Nanobody substitutions against a Novispirillaceae cupin domain

Target sequence: MSLPIDAVRPIDPAAVPAERFTAAPEKLAAGSGEQAVWNVFSDTTGQFHCGLWEGAVGTLRVAYTENELCVLLSGRIELADEAGAVRAFAAGDAFVIPAGFRGEWRTLEACRKIYAIFESASSSSPAAAAD

Starting nanobody (VHH): QVQLVESGGGLVQAGGSLRLSCVVSGSTSLIRAMGWYRQAPGKQRELVAAISSAGSTDYVDSVKGRFTISKDNAKKTVYLQMNSLKPEDTADYFCNLEIYTPLNLNVWGQGTQVTVSS

The target was an (S)-ureidoglycine aminohydrolase cupin domain-containing protein. In the starting model, the binder's CDR1 and CDR3 lay against the target's strands, while CDR2 met a loop and the C-terminal tail. All structures and binding effects here were computed, and none were measured. Numbering is sequential along each chain, rather than by an antibody scheme. Each variant was made from the current lead, initially the starting design.

1. A54→Q/Y100→D. Binder A54 in CDR2 touched target Q47 and A121, while Y100 in CDR3 packed against target H49, E66, I117 and E119, hydrogen bonding to E119. Relative to the current lead, the pair was predicted to bind far worse, and no reliable pose emerged. Trading a ring for a carboxylate beside glutamates plausibly cost packing and added repulsion, though A54→Q may have contributed.

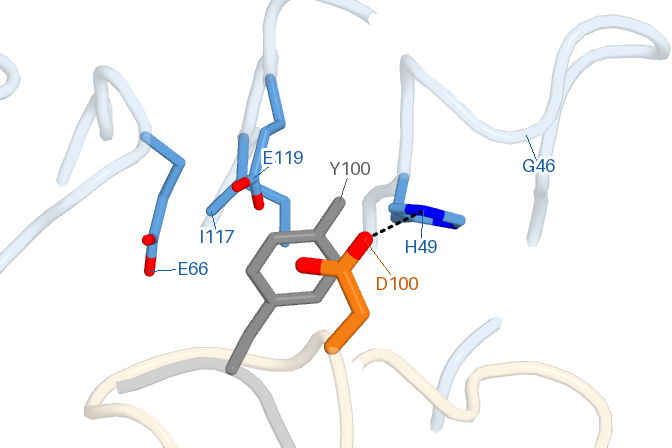
Y100→D near target H49, E66, I117 and E119, with the old side chain gray, the new one orange and target residues blue. The close-ups each come from a single predicted structure, whose polar contacts are dashed; the discussion ignores those that don't recur across predictions.

2. T57→M. This CDR2 threonine only grazed target P126. The substitution was expected to leave binding about as it was. Methionine made the same marginal contact, suggesting that its extra length found little to pack against.

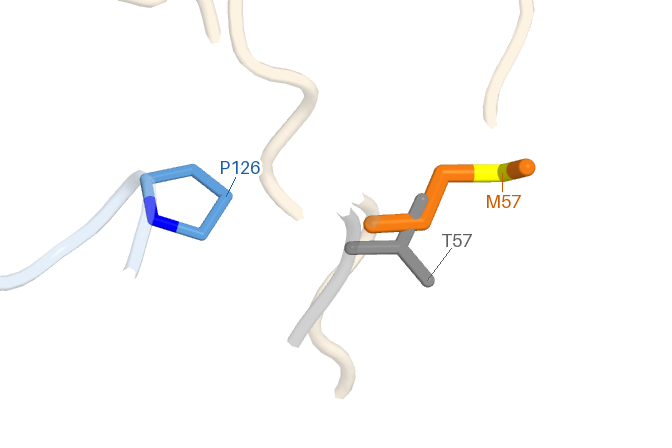
T57→M beside target P126.

3. L30→E. Binder L30 in CDR1 rested on target V37, N39, H49 and Y115. Computed scoring placed the variant below the current lead. It could not be placed confidently, likely because a charged group was costly to bury in this partly hydrophobic patch.

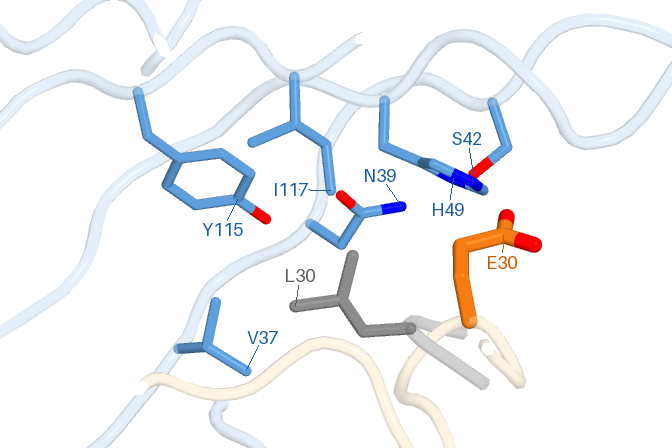
L30→E overlaid on the earlier design's pose, with target V37, N39, H49 and Y115.

4. S29→V/R32→F. In CDR1, S29 hydrogen bonded to target E19 and touched N39. R32 formed a salt bridge with target E119 and hydrogen bonded to the backbone of S125 and P126. Were the binder to take on both substitutions, the predicted result would be a loss of binding. The pose became uncertain. Neither new side chain could hydrogen bond, so either could have been responsible.

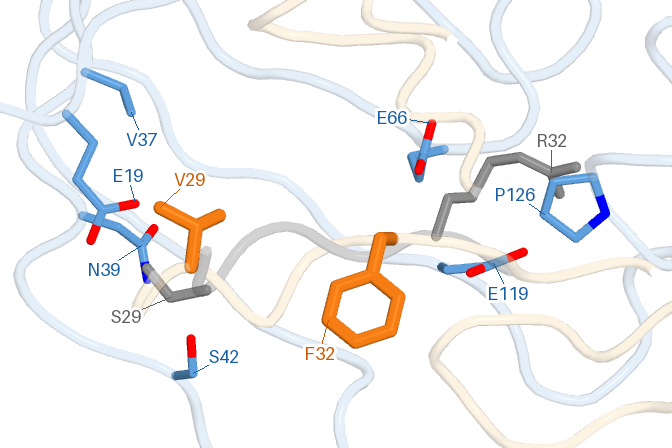
S29→V/R32→F with target E19, N39, E119 and P126.

5. S27→H/Y100→W. Binder S27 in CDR1 brushed target E19, and Y100 sat against target H49, E66, I117 and E119. In silico, the pair lowered the predicted affinity. H27 gained a hydrogen bond to target E19 and W100 one to H49, but W100 left target E66 and I117. Binder R32 also traded its bonds to the tail for one to target T65. The larger ring may have disturbed its neighbors.

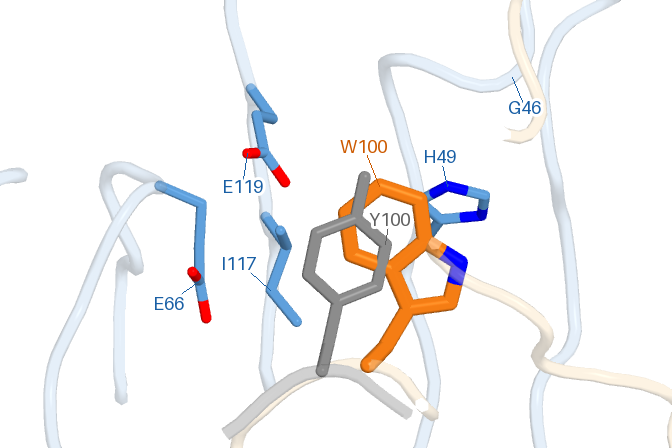
Y100→W with target H49, E66, I117 and E119.

6. R32→M. This changed only the arginine that linked target E119 to the tail backbone. Under R32→M, predicted binding was far worse, with no dependable pose. Methionine offered a long side chain without the charge or hydrogen bond donors, which suggested that those features mattered.

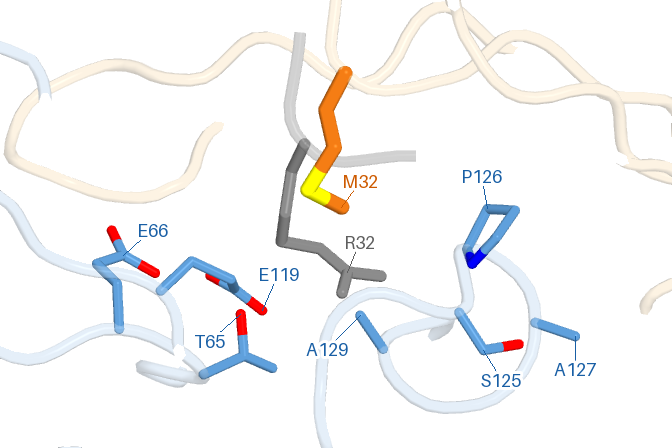
R32→M with target E119, S125 and P126.

7. S27→N. The binder's serine had only a glancing contact with target E19. Relative to the current lead, the variant was predicted to bind about the same. Asparagine packed against E19, but this apparently peripheral contact added little.

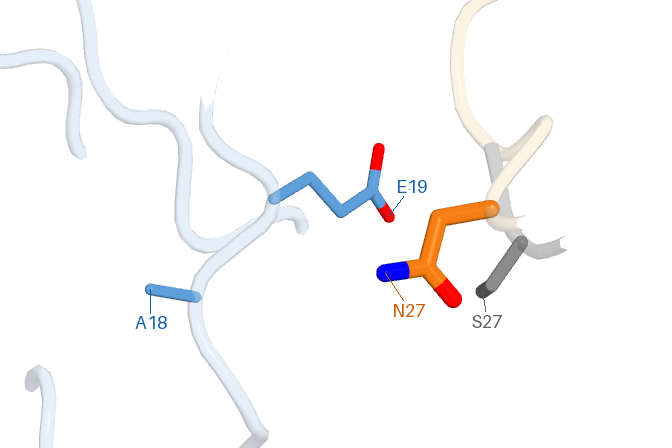
S27→N beside target A18 and E19.

8. A54→L/Y100→W. Binder A54 lay against target Q47 and A121, and Y100 donated a hydrogen bond to target E119. The pair was expected to weaken binding. L54 touched target G46 and A121, while W100 packed on target H49, Y115 and I117, away from the glutamates. Binder R32 again lost its tail bonds, and binder S53 its bond to target G46. Tryptophan was the common suspect here and in variant 5, though never tried alone.

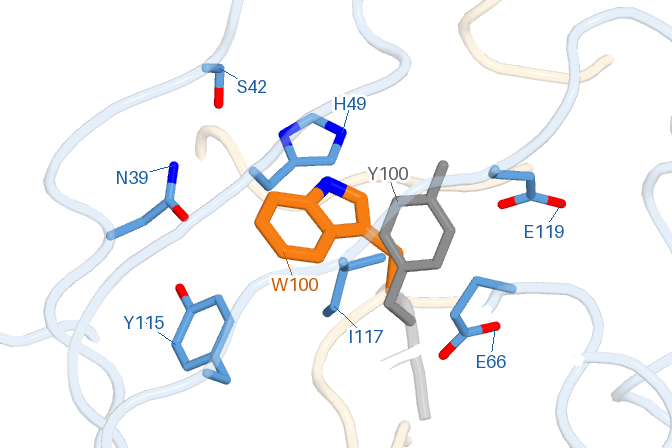
Y100→W with target H49, E66, Y115, I117 and E119.

9. S29→Q/N104→D. Binder S29 hydrogen bonded to target E19, while N104 in CDR3 touched target K27 and bonded to the backbone of A24 and R61. Computed scoring put this variant below the current lead, without a trustworthy pose. Glutamine may have been too long for serine's place, or aspartate may have lacked a needed amide donor.

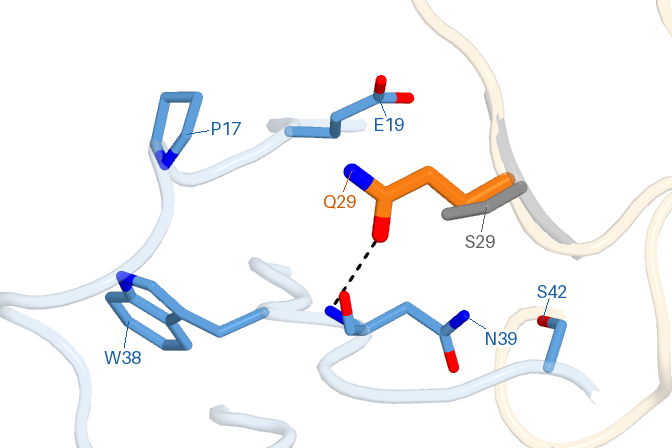
S29→Q with target E19 and N39.

10. T101→A/L103→I. In CDR3, T101 packed on target V62 and Y64 and hydrogen bonded to A63 and E66. L103 lay on target F21 and Q35. With both substitutions, the modelled result was an improvement in binding, and this became the current lead. A101 kept target Y64 and its backbone bond to E66, while I103 kept its packing but lost a backbone bond to Q35. The contacts thinned, so they did not explain the gain.

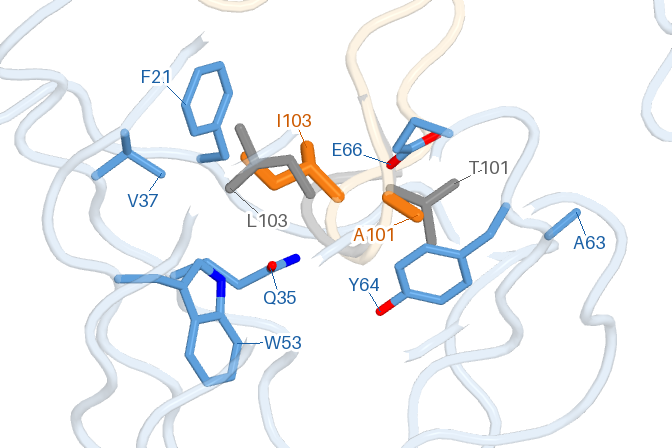
T101→A/L103→I with target F21, Q35, A63, Y64 and E66.

11. R32→Q. In the new lead, binder R32 packed against target T65, without its earlier salt bridge. In silico, the substitution was expected to reduce affinity. Q32 hydrogen bonded to T65, but binder A50, S52 and D58 lost contacts with the target's tail. Arginine's reach and charge may still have helped organize this acidic region.

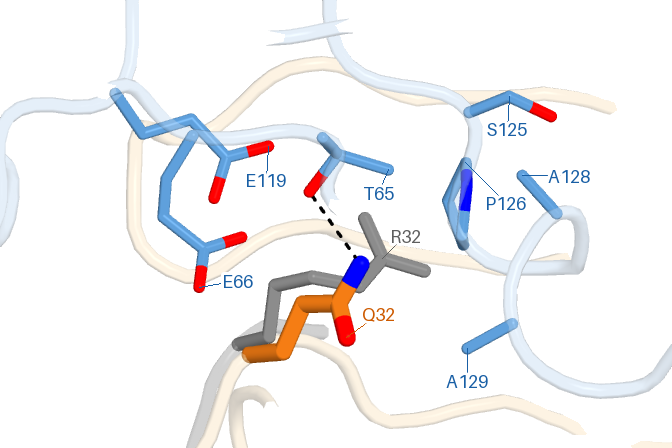
R32→Q with target T65, E66, E119 and P126.

12. L30→M/S56→D. Binder L30 covered target V37, N39, H49 and Y115, while S56 in CDR2 skimmed target A121, S124 and P126. Under these substitutions, predicted binding was far worse. M30 retained only target N39 and Y115, and D56 packed on A121. Branched leucine perhaps filled the patch better, although the added charge could also have hurt.

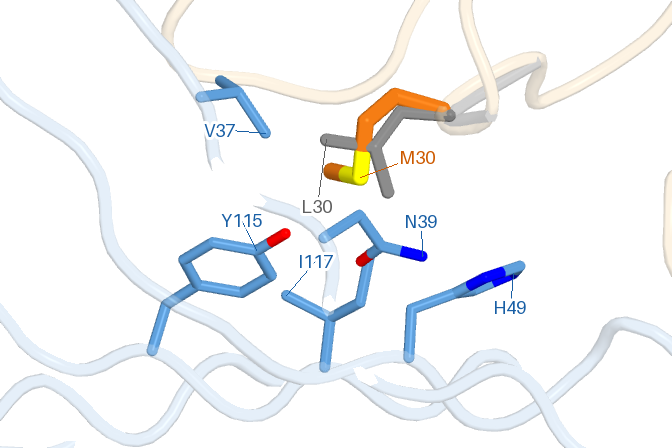
L30→M with target V37, N39, H49 and Y115.

13. P102→Q/N106→S. In CDR3, P102 packed on target W53, and N106 had no consistent target contact. Relative to the current lead, the pair was predicted to bind better, and it was carried forward. Q102 kept W53, reached target W105 and K113, and hydrogen bonded to Y64 and K113. Binder Y100 switched its hydrogen bond from target E119 to H49. S106 stayed off the interface, making glutamine's polar reach the likelier explanation, though it was not isolated.

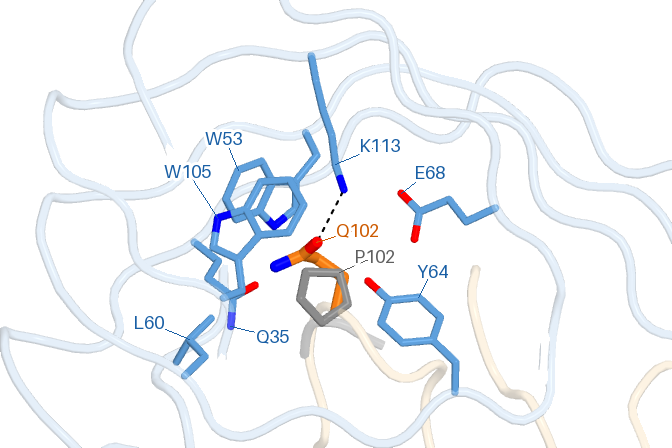
P102→Q with target W53, Y64, W105 and K113.

14. A101→T. Binder A101 touched target Y64 and bonded through its backbone to E66. Restoring threonine was expected to weaken binding. T101 added packing on target V62 and A63 and another bond to E66, yet binder Y100 lost its bond to target H49. A branched side chain may have kept the loop from seating well, despite the extra contacts.

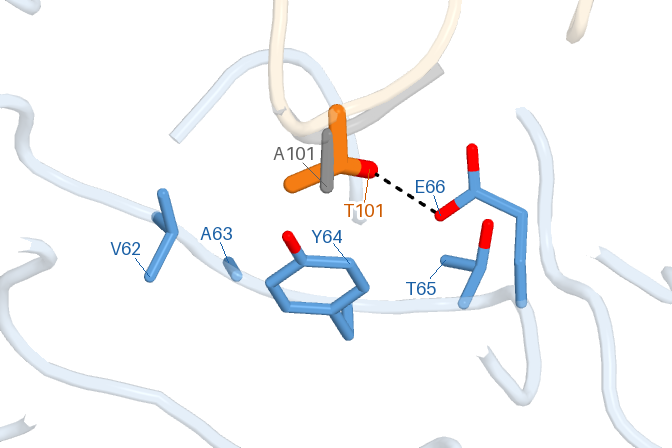
A101→T with target V62, A63, Y64 and E66.

15. S52→Y/D58→F. In CDR2, S52 barely reached target P126, while D58 packed on it and hydrogen bonded to S125. Computed scoring placed the pair below the current lead. Y52 bonded to the backbone of target S124, and F58 kept P126 but lost S125. Binder R32 regained its salt bridge, but framework Y37 lost target A128. The rings may have displaced the tail.

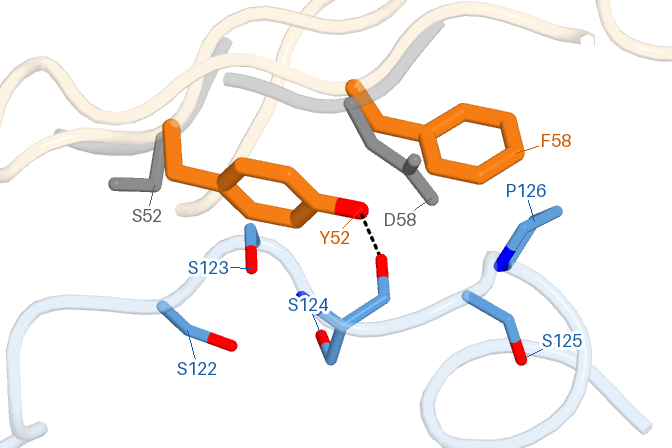
S52→Y/D58→F with target S124, S125 and P126.

16. N96→M/Y100→F. Binder N96 in CDR3 lightly touched target A128, while Y100 hydrogen bonded to target H49 and packed on H49, E66 and I117. Were the binder to adopt both, the predicted result would be weaker binding. M96 packed on A128, and F100 kept the ring's packing and added target E119, but lost the hydrogen bond. The missing hydroxyl was a plausible cause, though M96 could not be excluded.

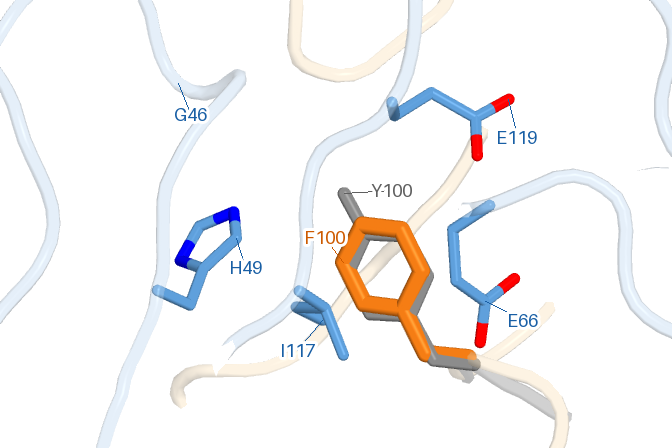
Y100→F with target H49, E66, I117 and E119.

17. A101→G. The binder's alanine packed on target Y64 and bonded through its backbone to E66. In silico, the substitution raised the predicted affinity, and this variant became the current lead. G101 gave up Y64 but kept the backbone bond, while binder Q1, S29 and R32 gained contacts with target T22, N39 and T65, respectively. Together with variant 14, this suggested that less bulk or more backbone freedom helped the loop settle.

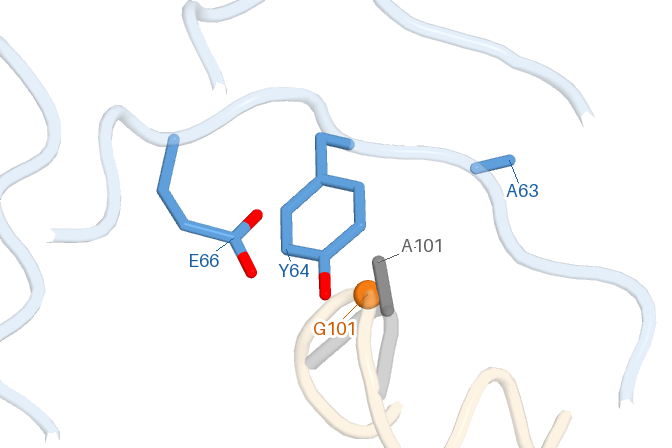
A101→G with target A63, Y64 and E66.

Variant 17 was the best overall, carrying T101→G/P102→Q/L103→I/N106→S relative to the start. It was predicted to bind far better than the starting design, with a confidently modelled interface.

Final nanobody: QVQLVESGGGLVQAGGSLRLSCVVSGSTSLIRAMGWYRQAPGKQRELVAAISSAGSTDYVDSVKGRFTISKDNAKKTVYLQMNSLKPEDTADYFCNLEIYGQINLSVWGQGTQVTVSS

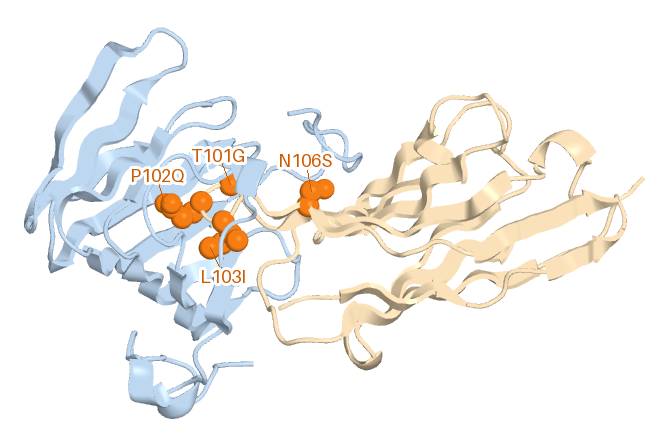
The final complex, with the target pale blue, the binder pale orange and side chains differing from the start as orange spheres.

For this target, the predictions favored a CDR3 with tyrosine at 100 against target H49 and the nearby glutamates, then glycine at 101, its backbone bonded to target E66. The favored design also had glutamine at 102, reaching past target W53 to Y64 and K113, and isoleucine at 103 on target F21, although each arrived with another substitution.

In CDR1, they favored branched, hydrophobic L30 over target V37 and H49, long, cationic R32 near target T65 and E119, and, less certainly, small, polar S29 at target E19. Binder positions 27 and 57 tolerated the single substitutions tried there, with no predicted gain.

The clearest things to avoid were an acid at binder position 30, a neutral residue at 32 and added bulk at 101. Paired substitutions also argued against replacing Y100 or enlarging CDR2 residues 52, 54, 56 and 58. Throughout, extra contacts alone were a poor guide to predicted binding.